Client: What is the target, and where is the site?

Consultant: It is a plasmid stabilization protein from Bacteroidia, possibly just one domain of it. The site is mostly helical, with a little strand, and mixes acidic, aromatic and small hydrophobic side chains. Everything said here about structures and binding is computed, not measured.

Client: The target sequence is: MSYPVRYSTRAYTEYEEILEYVFENFGANVAAKIDRYFEEMIDHIAVNPYLYPYSNKKKNLRRCVISSQTTLYYRFNGEYVELASFRGNRMNPETLSL

The starting binder, a nanobody, is: QVQLQESGGGLVQTGGSLRLSCKASGRRLIGYIVAWSRQAPGKQREFVASIVGIGGTTYYSGSVKGRFTVSRDNAKETVYLQMNDLKPEDSAVYYCAAGFGRKGPRNLENYVYWGRGTQVTVSS

Predicted starting complex, target first:
Amino acid sequence: MSYPVRYSTRAYTEYEEILEYVFENFGANVAAKIDRYFEEMIDHIAVNPYLYPYSNKKKNLRRCVISSQTTLYYRFNGEYVELASFRGNRMNPETLSL
Amino acid sequence: QVQLQESGGGLVQTGGSLRLSCKASGRRLIGYIVAWSRQAPGKQREFVASIVGIGGTTYYSGSVKGRFTVSRDNAKETVYLQMNDLKPEDSAVYYCAAGFGRKGPRNLENYVYWGRGTQVTVSS
Repeated sequence: MSYPVRYSTRAYTEYEEILEYVFENFGANVAAKIDRYFEEMIDHIAVNPYLYPYSNKKKNLRRCVISSQTTLYYRFNGEYVELASFRGNRMNPETLSL
Repeated sequence: QVQLQESGGGLVQTGGSLRLSCKASGRRLIGYIVAWSRQAPGKQREFVASIVGIGGTTYYSGSVKGRFTVSRDNAKETVYLQMNDLKPEDSAVYYCAAGFGRKGPRNLENYVYWGRGTQVTVSS
């Protein structure tokens, strides 16, 4: 039992950019493995969207460190999970514009 | 991994139309560029068309531009190739592929997953 997952335009673009970066630097096999790992973590969120804490409660924004290098920001409205952004873990979270 | 299944091939007369479908199963196509390629007997596999992202930037080989249209239905995990004004030179096995490297969408080496192909035969 899991909720539907939808990518915002920003999250979709950032996801493509991450996979492109991994492909260019580490090859297609590594890119496919990273993609599979991200999908598995997103599926965990789809099963339990409340698992991860708010990063900004007023904006209903939750934060999941999805890998050692990437943080996923998402929202849950009771009906579906909206993936809001994928960001590098070393980026300052105060510069996040969502 | 991503499993791709083509359908919609067949025999058609010159000037006719066909619509090919490429359905992904086992997982989502989000994050992949998707291309159509084709291979006629005795010839090298060649790029036909590709589509990148939700917004759907499309790319075409010169030989099909203006006649073929690639499109994507993310809800169905399906990519289509509408082929109009078909010519005998378009006869080939058509393959769907998914991959990476959106800066090189025409480069077939960037595609990791391949379907088994569907035959298109255009008769005079």

Numbering is sequential along each chain, with no antibody scheme. What does the binder substitution G104N, in CDR3, do?

Consultant: It is predicted to improve binding. The start has no reliable pose, and N104 makes no lasting contact with the target, so contacts don't explain the gain. This mutant becomes the working design.

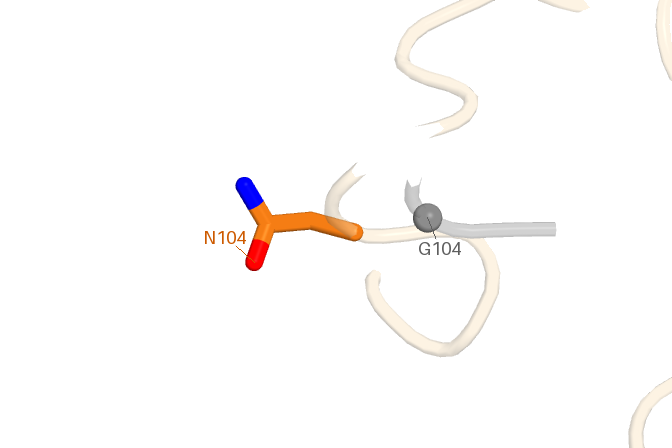
G104N, with no target residue near enough to draw; in close-ups the old side chain is gray, the new one orange and target residues blue. The close-ups each come from a single predicted structure, whose polar contacts are dashed; the discussion ignores those that don't recur across predictions.

Client: And Y32R, in CDR1?

Consultant: Predicted binding is essentially unchanged. The tyrosine rests against target D35 and hydrogen-bonds to it, while arginine forms salt bridges with D35 and E39. Other contacts come and go, and the exchange seems to be an even one. Y32 stays.

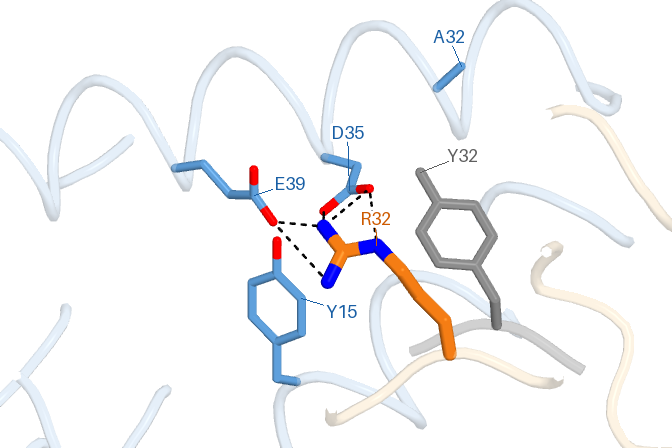
Y32R with target Y15, A32, D35 and E39.

Client: What about I54A, in CDR2?

Consultant: That is predicted to be advantageous, and it is kept. Isoleucine lies against target Y12, with a backbone hydrogen bond to E16, whereas alanine only grazes E16. The contacts offer no clear reason, though a small residue may let the loop settle more easily.

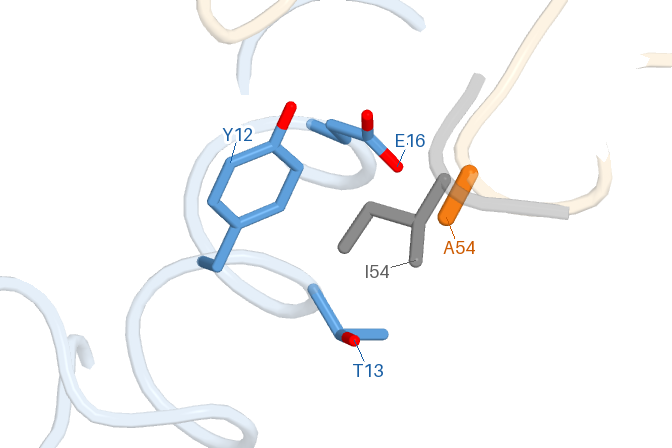
I54A with target Y12, T13 and E16.

Client: Y32P together with F100Y, in CDR3?

Consultant: The pair is predicted to improve binding. Proline gives up the contacts with target D35 and just brushes Y15. Y100 keeps most of phenylalanine's hydrophobic bed, target L19, F23, A31 and A32, and adds a hydrogen bond to D35. This mutant alone can't divide the credit, and both substitutions join the working design.

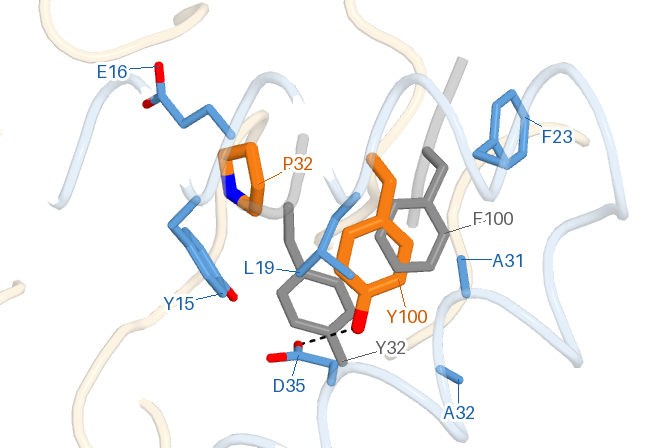
F100Y and Y32P with target Y15, L19, F23, A31, A32 and D35.

Client: How does G101S, in CDR3, fare?

Consultant: Predicted binding is reduced. Glycine hardly reaches target E20 and F23, while serine meets F23 and hydrogen-bonds to E24. However, binder R102 no longer lies against E20, so the new contacts may cost others in this setting. The working design stands.

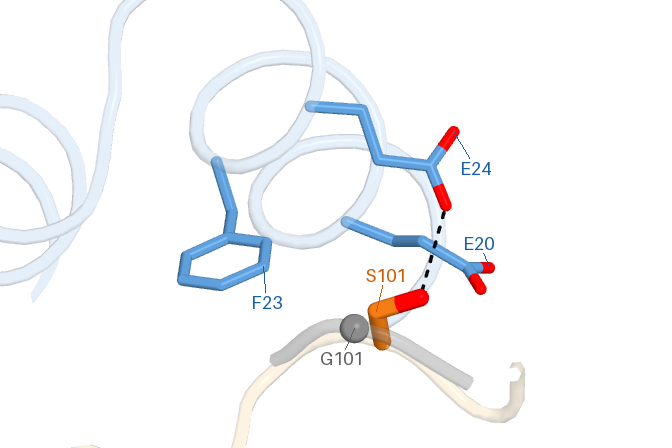
G101S with target E20, F23 and E24.

Client: And V34L, in CDR1?

Consultant: It is predicted to impair binding, so V34 stays. Neither residue has a persistent target contact. The effect may be indirect, perhaps through the nanobody's own packing.

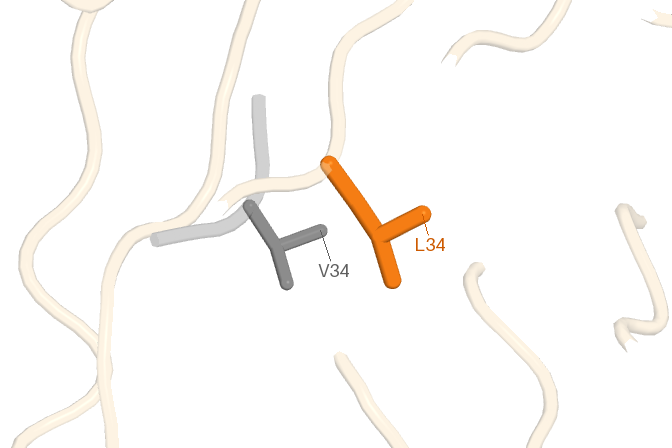
V34L, with no target residue near enough to draw.

Client: What happens with L29R, also in CDR1?

Consultant: Predicted binding drops, and leucine stays. It nestles among target Y7, Y12 and Y15. Arginine keeps those neighbors and adds a hydrogen bond to the Y12 backbone and a salt bridge to E16. But binder R102 loses its own bridge to E16, so the charge pairing may simply have moved.

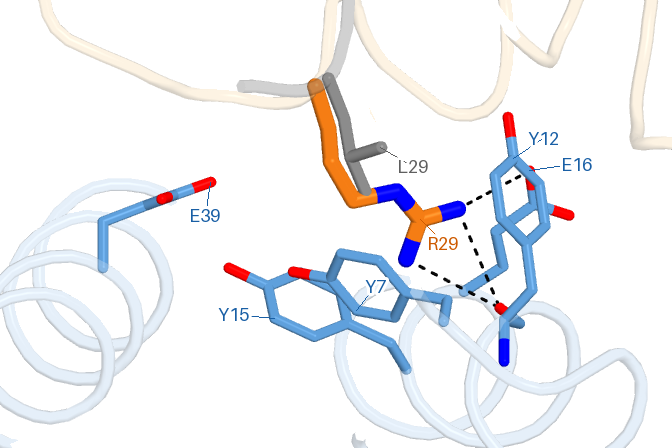
L29R with target Y7, Y12, Y15 and E16.

Client: And L29I?

Consultant: This is predicted to be damaging too, and is dropped. Isoleucine touches the same target tyrosines. As with arginine, binder V112 loses contact with target A28, which suggests that leucine's particular shape helps seat the whole nanobody.

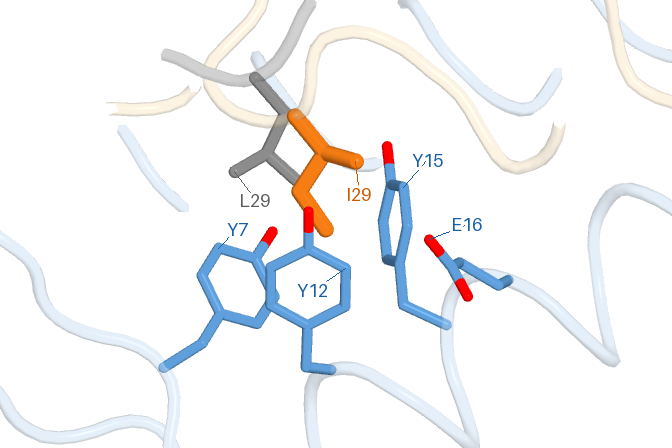
L29I with target Y7, Y12, Y15 and E16.

Client: What about V112E, in CDR3?

Consultant: Predicted binding is sharply reduced. Valine covers target A28 and A32, while glutamate holds only A28, and binder N110 loses contact with target F23. A carboxylate probably suits this nonpolar patch poorly. V112 stays.

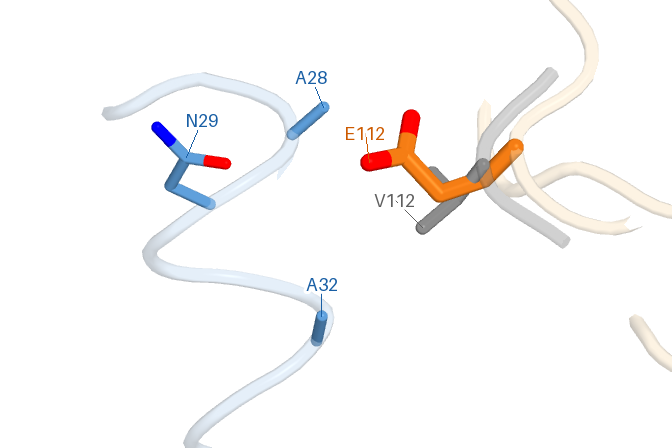
V112E with target A28, N29 and A32.

Client: R28N, in CDR1?

Consultant: It is predicted to impair binding severely. Arginine touches target V5 and forms salt bridges with E39 and D43, whereas asparagine manages only a hydrogen bond to E39. Reach and positive charge both seem to matter here, and R28 stays.

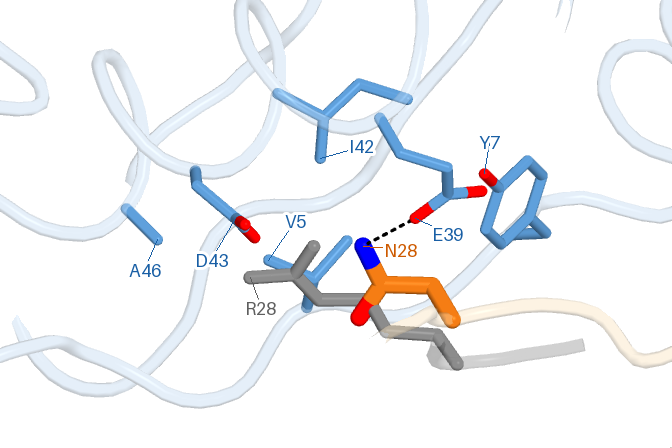
R28N with target V5, E39 and D43.

Client: How about R28W with V112M and Y113L, both in CDR3?

Consultant: The combination is predicted to be highly damaging, and is discarded. No dependable pose emerges, so the new contacts can't be read. It removes R28's salt bridges, the valine over target A28 and A32, and a tyrosine that skims A32 and R36. Losing the arginine is a plausible cause, but isn't isolated here.

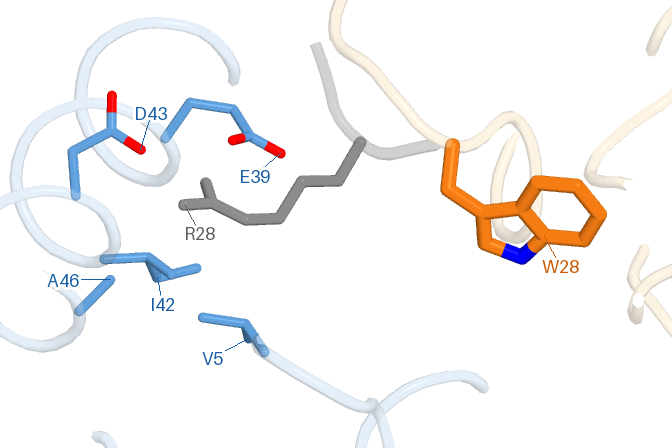
R28W, laid onto the earlier design's pose, with target V5, E39 and D43.

Client: And P32K, G101S and N110L, the last in CDR3?

Consultant: Predicted binding is improved, and all three enter the working design. Where proline made little contact, K32 forms salt bridges with target D35 and E39. S101 now leans on target F23, and L110 replaces asparagine against the same ring. Binder R27 gains a bridge to E39 as R28 loses its own. No one substitution can be credited: G101S alone reduces predicted binding, and arginine at 32 makes the same bridges without a gain in an earlier background.

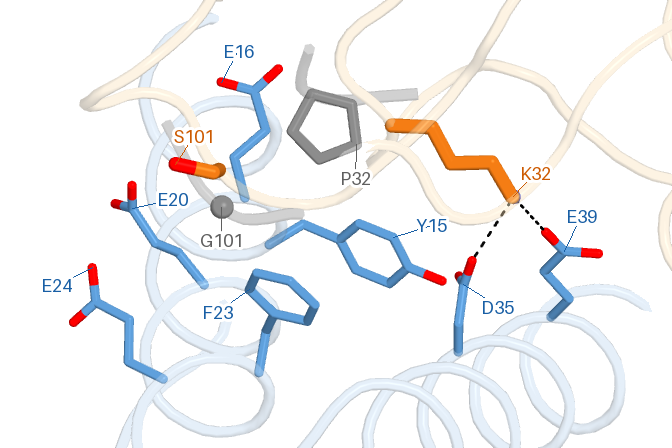
P32K and G101S with target F23, E24, D35 and E39.

Client: What do R27K, in CDR1, and R102K, in CDR3, do?

Consultant: Together they are predicted to impair binding. K27 keeps the salt bridges to target D35 and E39 but loses contact with R36. R102 spans target E16, E17 and E20, bridging to the last two, while lysine bridges only to E16, though the backbone bond to E20 survives. Arginine's broader charged group may fit this cluster better, but either substitution could be responsible. Both arginines stay.

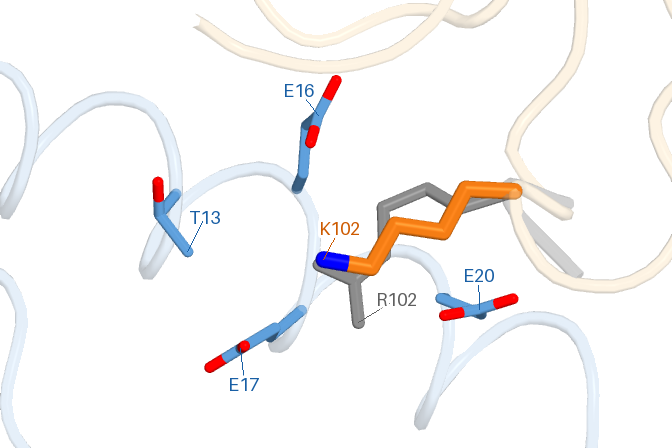
R102K with target E16, E17 and E20.

Client: G31Y, in CDR1, with L110V?

Consultant: Predicted binding falls steeply, so neither is kept. Glycine has only glancing contacts, whereas tyrosine reaches target Y12 and Y15 and hydrogen-bonds to D35 and E39. Yet binder I30 comes away from target Y7 and Y12, and the shorter V110 scarcely reaches F23. Crowding in CDR1, poorer cover of F23, or both could explain it.

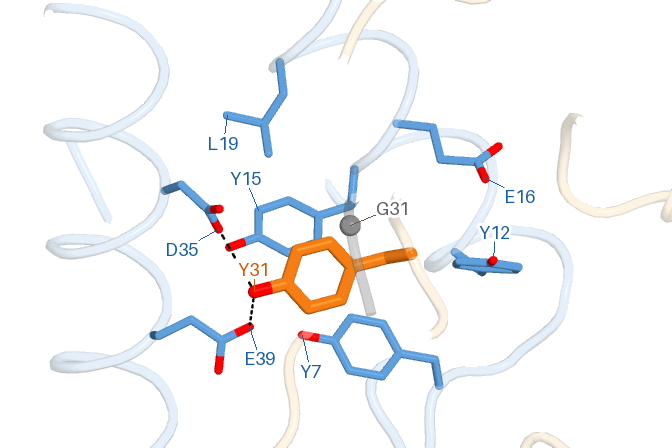
G31Y with target Y7, Y12, Y15, D35 and E39.

Client: What does Y100F do?

Consultant: It is predicted to be damaging, and Y100 stays. The ring keeps its hydrophobic partners but can't hydrogen-bond to target D35. Binder Y113 picks up a bond to D35, apparently without compensating. Since only the hydroxyl is removed, this supports a real role for it.

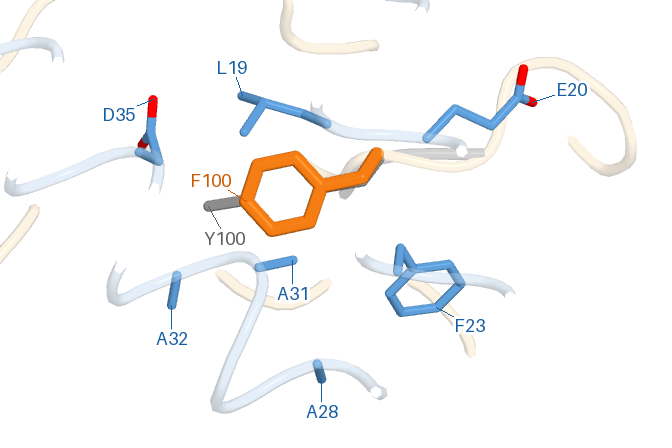
Y100F with target L19, F23, A31, A32 and D35.

Client: And Y100I?

Consultant: Predicted binding is greatly reduced, and no trustworthy pose remains. Isoleucine lacks both the hydroxyl and the ring. Compared with phenylalanine, this suggests that the patch around target L19 and F23 needs a broad aromatic face. Tyrosine stays.

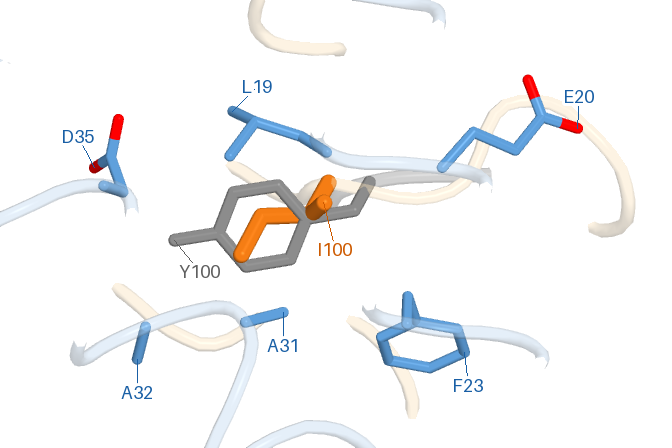
Y100I with target L19, F23, A31, A32 and D35.

Client: What about G31D, A54F and R102Y?

Consultant: The set is predicted to impair binding heavily, and is dropped. D31 puts a negative charge beside target D35, where glycine had none. F54 keeps contact with target Y12 but loses T9, and Y102 gives up the salt bridges to E17 and E20. Binder I30 again leaves target Y7 and Y12. Repulsion and lost charge pairing are likely contributors, but can't be separated.

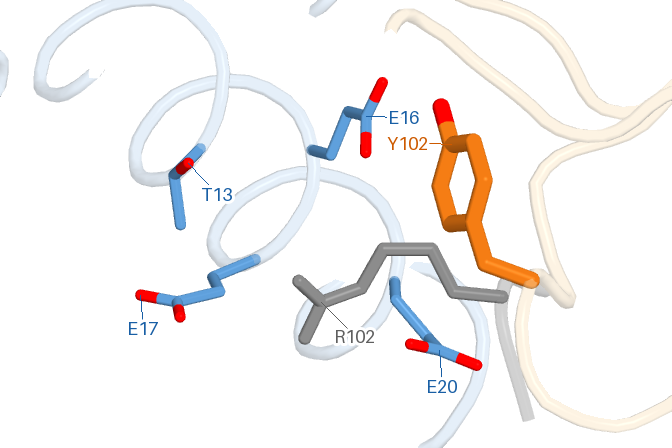
R102Y with target E16, E17 and E20.

Client: Which design is best overall?

Consultant: The one carrying Y32K, I54A, F100Y, G101S, G104N and N110L. Its predicted binding is far better than the start's, and its interface is modelled with confidence.

Its sequence is: QVQLQESGGGLVQTGGSLRLSCKASGRRLIGKIVAWSRQAPGKQREFVASIVGAGGTTYYSGSVKGRFTVSRDNAKETVYLQMNDLKPEDSAVYYCAAGYSRKNPRNLELYVYWGRGTQVTVSS

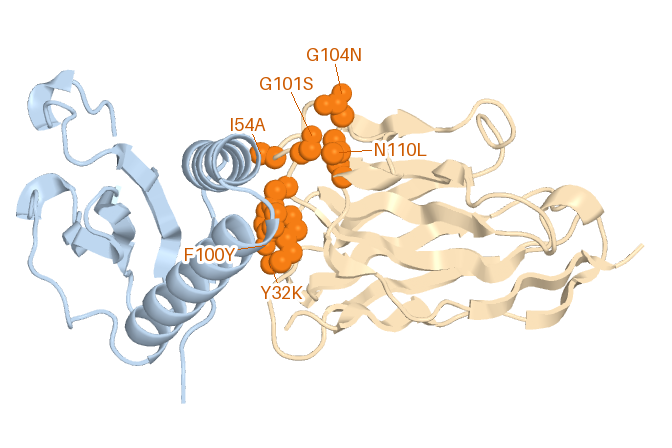
The final complex, target pale blue and binder pale orange, with side chains that differ from the start as orange spheres.

Client: So what does this target want from a binder?

Consultant: The predictions favor an aromatic anchor flanked by positive charges. Binder Y100 covers target L19, F23, A31 and A32 and hydrogen-bonds to D35, with L110 and S101 against F23 and nonpolar V112 on A28. On one side, binder R27, R28 and K32 meet the target's acidic D35, E39 and D43. On the other, binder R102 and K103 pair with target E17, E20 and E24. Target Y12 is held by binder I30, a small A54 and a hydrogen bond from framework R72.

They also favor leucine at binder position 29, valine at 34 and asparagine at 104, although the final contacts don't show why. They disfavor losing the ring or hydroxyl at 100, replacing the arginine at 28 and putting an acid at 112. Bulk or negative charge at 31 also looks risky, though it is seen only alongside other substitutions. Extra contacts at one position do not ensure better predicted binding, especially when others are lost elsewhere.